Student: The target is an IS3 family transposase from Enterobacterales: MSGKRYSEEFKEDAVRQVIADKLSVPATAAKLGITTHSLYSWIKKAGKGSSSSKPDAEISQLKKALERITDERDALKKAEAYFIARSE

The starting antibody Fv is: VH: QVQLQQSGPRLVRPSQTLSLTCAISGDSITSTSATWSWIRQSPSRGLEWLGRTYYYERFHNDYAVSVKSRITVNPDTSRNQFTLQLNSVTPEDTALYYCARLFFLSYSEVFDYWGQGTLVTVSS VL: QSALTQPASVSGSPGQSITISCTGTSSNIGLDDYVSWYQQHPDKAPKVLLYDVNKRPSGVSSRFSGSKSGNTASLTISGLQAEDQADYHCSSLDSDGFDVFGGGTKLTVL

In silico complex, binder last:
Amino acid sequence: MSGKRYSEEFKEDAVRQVIADKLSVPATAAKLGITTHSLYSWIKKAGKGSSSSKPDAEISQLKKALERITDERDALKKAEAYFIARSE
Amino acid sequence: QVQLQQSGPRLVRPSQTLSLTCAISGDSITSTSATWSWIRQSPSRGLEWLGRTYYYERFHNDYAVSVKSRITVNPDTSRNQFTLQLNSVTPEDTALYYCARLFFLSYSEVFDYWGQGTLVTVSS
Amino acid sequence: QSALTQPASVSGSPGQSITISCTGTSSNIGLDDYVSWYQQHPDKAPKVLLYDVNKRPSGVSSRFSGSKSGNTASLTISGLQAEDQADYHCSSLDSDGFDVFGGGTKLTVL
Repeated sequence: MSGKRYSEEFKEDAVRQVIADKLSVPATAAKLGITTHSLYSWIKKAGKGSSSSKPDAEISQLKKALERITDERDALKKAEAYFIARSE
Repeated sequence: QVQLQQSGPRLVRPSQTLSLTCAISGDSITSTSATWSWIRQSPSRGLEWLGRTYYYERFHNDYAVSVKSRITVNPDTSRNQFTLQLNSVTPEDTALYYCARLFFLSYSEVFDYWGQGTLVTVSS
Repeated sequence: QSALTQPASVSGSPGQSITISCTGTSSNIGLDDYVSWYQQHPDKAPKVLLYDVNKRPSGVSSRFSGSKSGNTASLTISGLQAEDQADYHCSSLDSDGFDVFGGGTKLTVL
């Protein structure tokens, strides 16, 4: 069980390695010395976005929204190609 | 297309070692995007995940607590396969054994390809 | 015995809707939205039906839908058809990030 605290930057980098670098969750967790549970949790939170209340947060939100939309587009393309290939 | 082909004995005596092999075609056991698992199925327990192997710089293994003291999963890159060894079996280990690929898909991973299944009976 | 509890069997008539429950704990189903469903016809390996609670892979009918509330996930099959007669398995991740499964539910189409 993880009791460690991690910076938001570290979590975002971990998630990027799964989504962008296409490492599996267990492999990424082993690489970074974190639990697979933590990484799965961070991936889900990254997909949901975050609530923010300030102007600095608005800019950060827009950047995260753009990144999330790009990741969703890429993930949908990957999922579509994957199931098409499996069904052929 | 990815295919998983299982082989191994179907009858094992109590206290012996159950050993099964899963040969992979259409993918590599060193794929960093995949995790290779053993799952078994019985009427009393349904599906039960047993363990996995996955590659990053070297192979890593994780095992279910219920079998951790008896299980080994061995990857073999030269034959592109992985084996299950379950020691000290009892009749409670009688089950239909599957190998399966866990594959990353967007924000989740799913067991997308399964072997054909091997019914292993543990009986004297 | 199973980490997740499913009813042993359910039945329905063609055209009806049925729901299969999958109940775990706050350490698996209730922890995050990692719930998958697998359909298994006799003498066949399981096939992914839903992932991420309610997402359908390409080629899976929209008659299959999923939901989750608290520690319970649900699979709903609308417009029941004869070919839906199969075993259905739910899965999730435990607090260690390992896969856990339900005991399975046999669906009979009357």

Where do they meet?

Tutor: On a mostly helical surface. The heavy chain covers a largely nonpolar patch including target V18, I19, L23, V25, P26 and A27, while the light chain meets the more polar stretch from T36 to K48. Antibody residues carry H: or L:, target residues have no prefix, and numbering runs sequentially along each chain. All structures and binding effects here are a model's presumably sensible estimates, not measurements.

Student: H:Y56 in CDR-H2 rests against L23, A27 and K31. If H:Y56M were the only difference, would binding remain the same?

Tutor: Yes, predicted binding is about the same. Methionine reaches the same residues, so the aromatic ring seems dispensable. The parent, meaning the best design so far, stays unchanged.

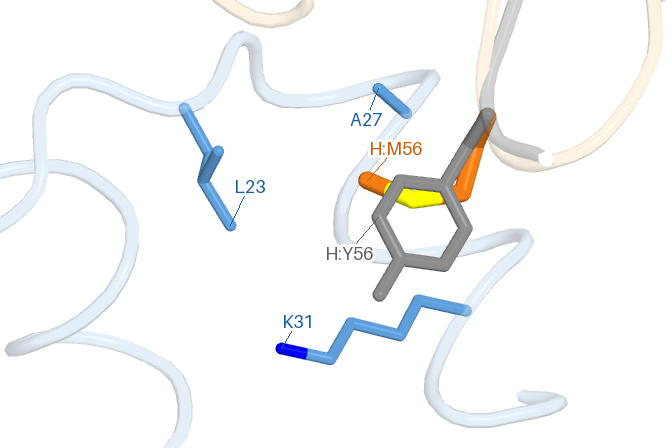
H:Y56M beside L23, A27 and K31, with the old side chain gray, the new one orange and target residues blue. Only one of the repeated predictions is pictured each time, with dashes for its possible hydrogen bonds; the description keeps to bonds found in a majority of the models.

Student: H:F104 in CDR-H3 lies against V18, I19 and V25. Does H:F104T reduce affinity?

Tutor: Yes, predicted affinity decreases. This candidate cannot be placed reliably, but threonine is probably too small and polar to cover those hydrophobic side chains.

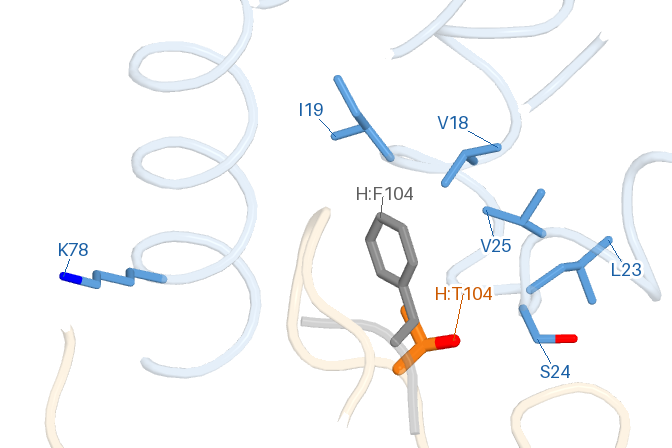
H:F104T near target V18, I19 and V25.

Student: H:T32 in CDR-H1 touches L23 and shares a backbone-to-backbone hydrogen bond with S24. Evaluate H:T32S: better binder, worse binder, or equivalent?

Tutor: Equivalent in the prediction, so threonine stays. Serine loses the L23 contact but keeps the hydrogen bond, suggesting that the missing methyl group contributes little.

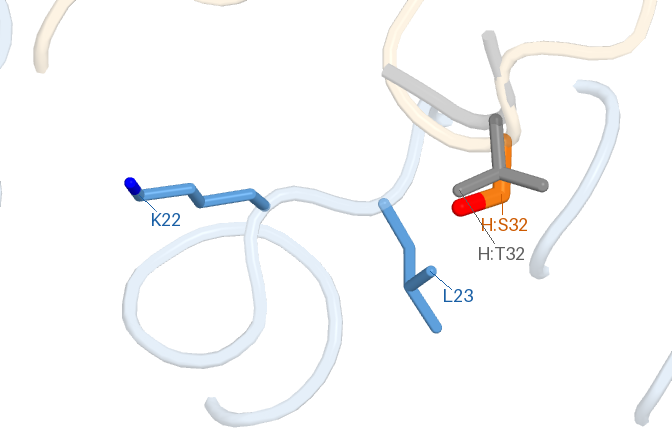
H:T32S beside target K22 and L23.

Student: H:F103 in CDR-H3 has no consistent target contact. With H:F103D alone, would binding remain the same?

Tutor: No, it is predicted to fall sharply. No dependable pose emerges, and target contacts don't explain the loss. Perhaps the ring supports the loop from within, where a charge would be poorly tolerated.

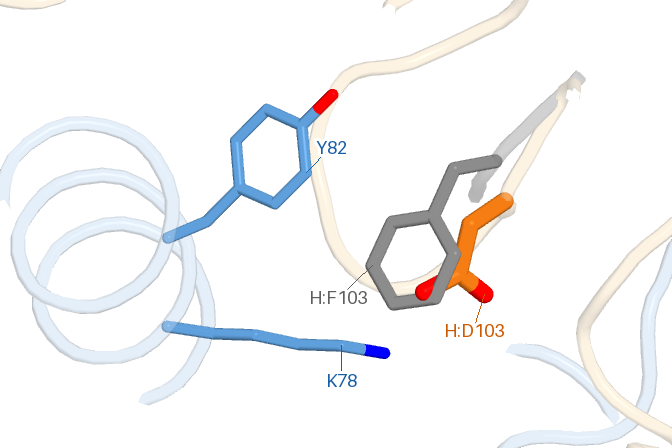
H:F103D laid onto the parent's pose, with target K78 and Y82.

Student: Back at H:F104 and its partners V18, I19 and V25, does H:F104K reduce affinity?

Tutor: Yes, computed affinity drops, and the binding geometry is uncertain. Lysine has length, but burying its charged tip among nonpolar groups is probably costly.

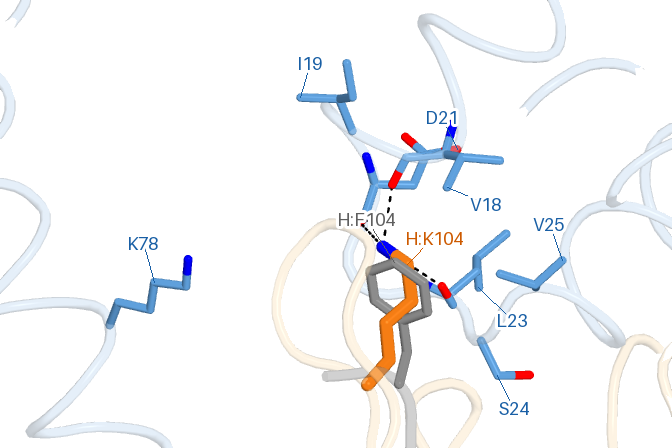
H:F104K near target V18, I19, D21 and V25.

Student: H:S106 in CDR-H3 makes no lasting contact with the target. Is H:S106I better, worse, or equivalent?

Tutor: A worse binder, by prediction, with no trustworthy pose to inspect. A branched, hydrophobic side chain may disturb this part of the loop, though the contacts offer no explanation.

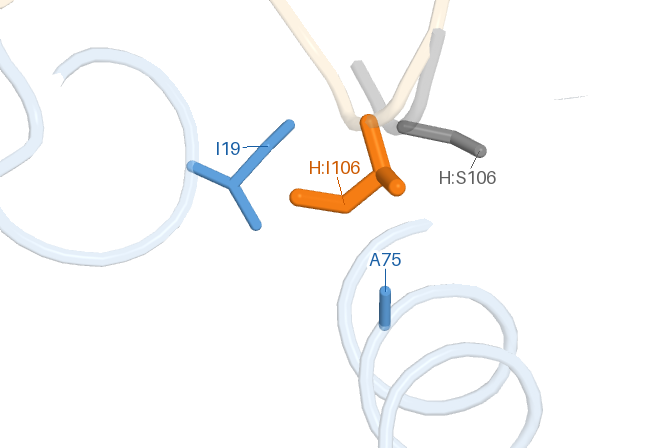
H:S106I with target I19 and A75.

Student: If H:F104W were the only replacement, enlarging the ring that meets V18, I19 and V25, would binding remain the same?

Tutor: Yes, modelled binding is about level, and the parent stands. Tryptophan keeps V18 and V25 and trades I19 for I43. The patch seems to accept extra hydrophobic bulk without rewarding it.

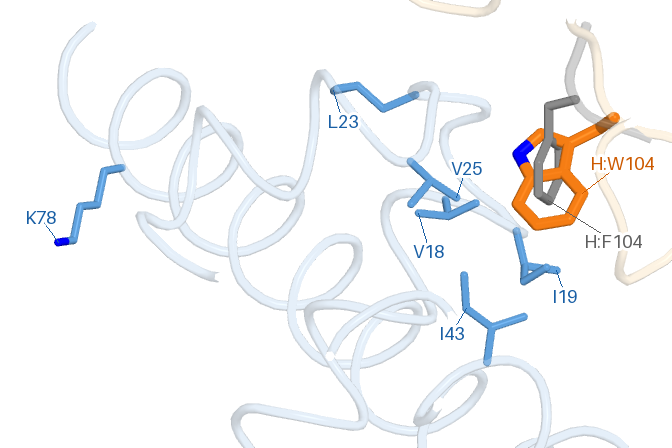
H:F104W among target V18, I19, V25 and I43.

Student: L:Y34 in CDR-L1 leans on Y40 and K44 and hydrogen-bonds to the Y40 backbone. Does L:Y34L reduce affinity?

Tutor: Yes, predicted affinity falls steeply, leaving no reliable pose. Leucine has neither the hydroxyl nor the flat ring, so it probably sacrifices both the hydrogen bond and the close fit.

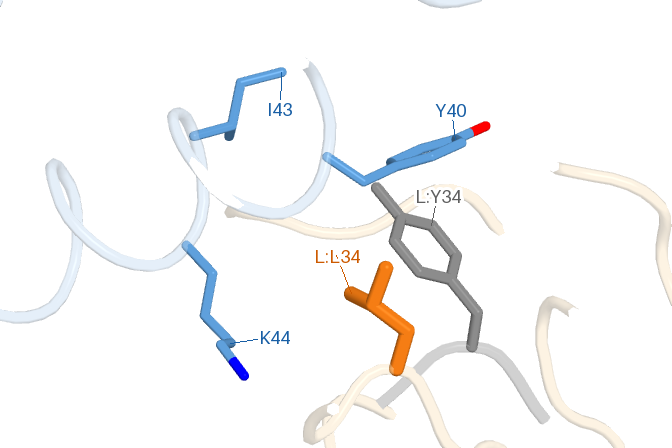
L:Y34L beside target Y40, I43 and K44.

Student: Its neighbor L:D33 forms a salt bridge with K48, touches K44 and hydrogen-bonds to it through its own backbone. How does L:D33Y rate: better, worse, or equivalent?

Tutor: Equivalent, as computed, so aspartate stays. Tyrosine instead touches Y40 and hydrogen-bonds to the side chain and backbone of H37. Meanwhile L:L31 loses H37 and L:Y34 loses Y40, so gains and losses plausibly cancel.

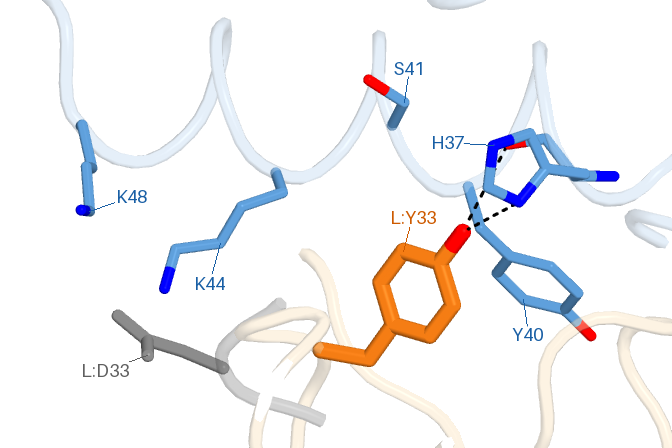
L:D33Y with target H37, Y40, K44 and K48.

Student: H:A34 in CDR-H1 only grazes S24. If H:A34S were the sole difference, would binding remain the same?

Tutor: No, it is predicted to increase, and this candidate becomes the parent. Serine still just brushes S24, and H:F104 loses its I19 contact, so the contacts don't account for the gain. The hydroxyl might help steady the loop.

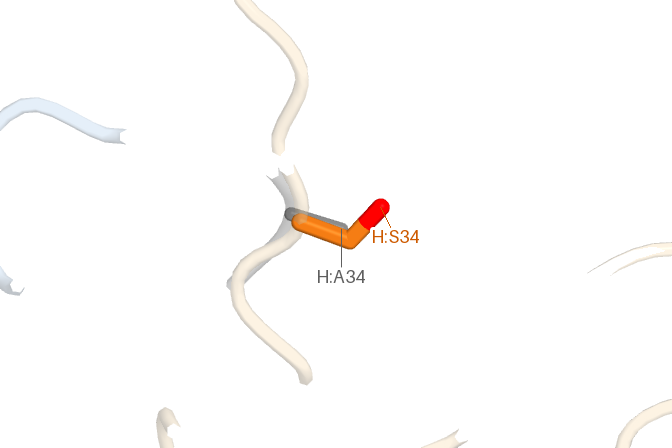
H:A34S with the old binder laid onto the new pose and no target residue close enough to draw.

Student: H:Y107 in CDR-H3 nestles against I19, I43 and G47. Does H:Y107P reduce affinity?

Tutor: Yes, expected affinity drops greatly, and the complex cannot be modelled with confidence. Proline removes a ring that spans two helical stretches of the target, and its constrained backbone may also distort the loop.

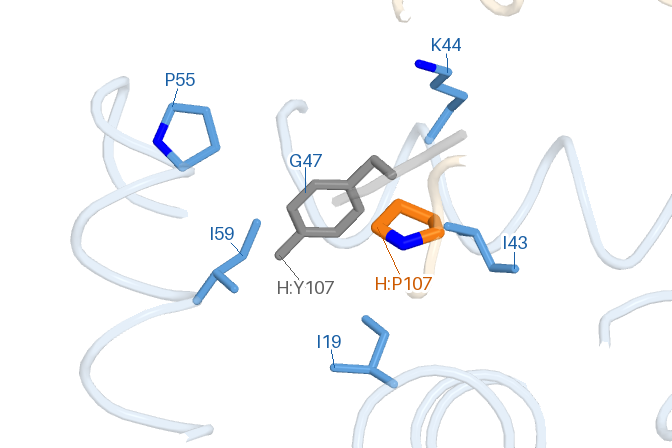
H:Y107P laid onto the parent's pose, near target I19, I43 and G47.

Student: H:S106 still lacks a steady target partner. Evaluate H:S106E: better, worse, or equivalent?

Tutor: A better binder in the prediction, so it joins H:A34S in the parent. Glutamate finds no steady partner either. H:F104 regains I19, while packing is lost between H:Y56 and L23, H:E109 and Y40, and L:D32 and S41. That leaves the gain unexplained, although the contrast with isoleucine suggests this position prefers a polar side chain.

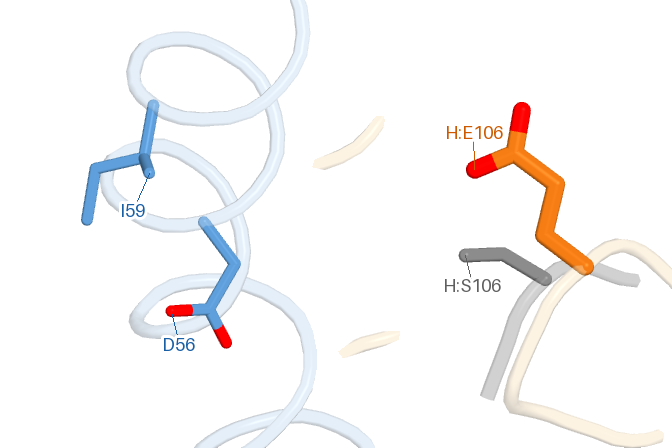
H:S106E with target D56 and I59.

Student: H:Y54 in CDR-H2 covers P26 and A27. Would binding remain the same with just H:Y54D?

Tutor: No, a large decrease is predicted, with no clear pose. Aromatic rings fit well against proline, and a short, charged aspartate is probably a poor substitute on this nonpolar surface.

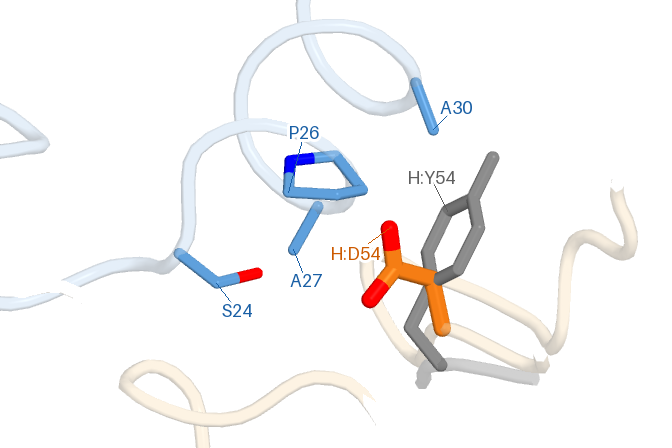
H:Y54D laid onto the parent's pose, near target S24, P26, A27 and A30.

Student: In the current parent, H:F104 contacts V18, I19, V25 and I43. Does H:F104L reduce affinity?

Tutor: No, predicted affinity increases, and the replacement is carried forward. Leucine keeps V18 and I19, while H:Y56 recovers L23. Taken with threonine, lysine and tryptophan, which were tried in an earlier parent, this suggests that a sizeable hydrophobic group is needed, with fit mattering more than reach.

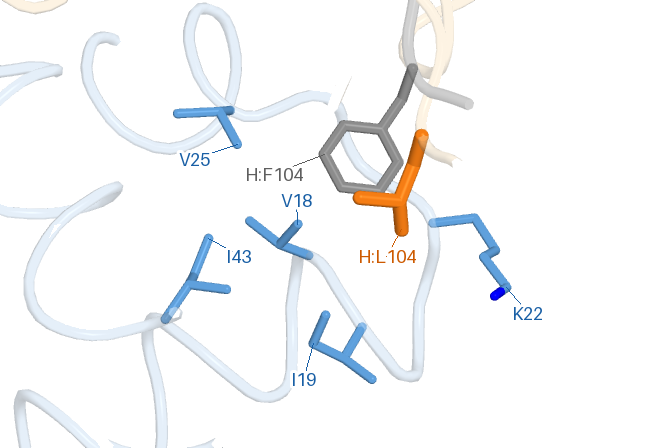
H:F104L among target V18, I19, V25 and I43.

Student: H:T35 in CDR-H1 sits against P26. Is H:T35I a better binder, a worse one, or equivalent?

Tutor: Far worse, by prediction, and its placement is uncertain. Isoleucine swaps the hydroxyl for an ethyl group, which may crowd P26 or remove a polar interaction within the antibody.

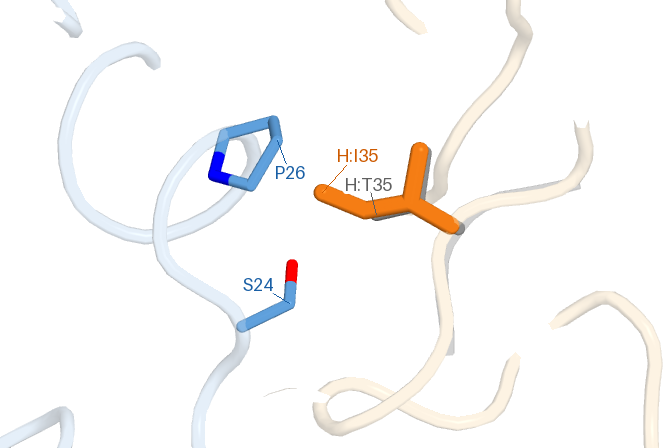
H:T35I laid onto the parent's pose, beside target S24 and P26.

Student: Which candidate comes out best overall?

Tutor: The one carrying H:A34S, H:S106E and H:F104L. It is predicted to bind far better than the start, with moderate confidence in its interface. Its sequence is: VH: QVQLQQSGPRLVRPSQTLSLTCAISGDSITSTSSTWSWIRQSPSRGLEWLGRTYYYERFHNDYAVSVKSRITVNPDTSRNQFTLQLNSVTPEDTALYYCARLFLLEYSEVFDYWGQGTLVTVSS VL: QSALTQPASVSGSPGQSITISCTGTSSNIGLDDYVSWYQQHPDKAPKVLLYDVNKRPSGVSSRFSGSKSGNTASLTISGLQAEDQADYHCSSLDSDGFDVFGGGTKLTVL

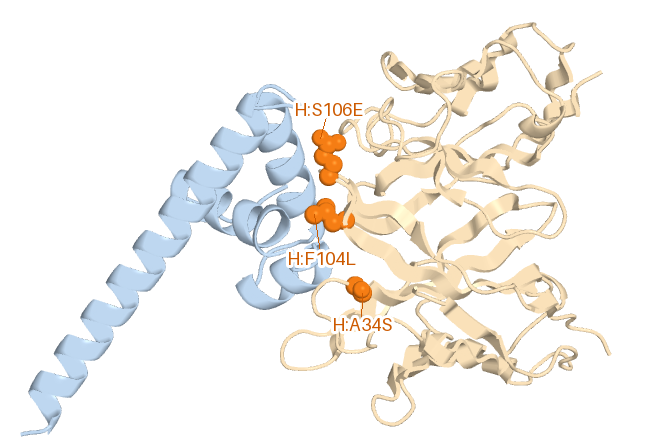
The whole final complex, with the target pale blue, the binder pale orange and the side chains that differ from the start as orange spheres.

Student: What does this target want from a binder?

Tutor: The predictions favor hydrophobic cover for its nonpolar patch: leucine at H:104 against V18 and I19, tyrosine at H:107 across I19, I43 and G47, and tyrosine at H:54 with threonine at H:35 around P26. On the polar side, they favor tyrosine at L:34 against Y40 and K44. The modelled interface also keeps H:E109 hydrogen-bonded to Y40 and the V25 backbone, and L:D52 paired with K44, though no replacement tests either.

Positions with little direct contact matter too, with serine favored at H:34, phenylalanine at H:103 and glutamate at H:106. There is some latitude at H:32, H:56 and L:33. The predictions argue against aspartate at H:54 or H:103, threonine or lysine at H:104, isoleucine at H:35 or H:106, proline at H:107 and leucine at L:34.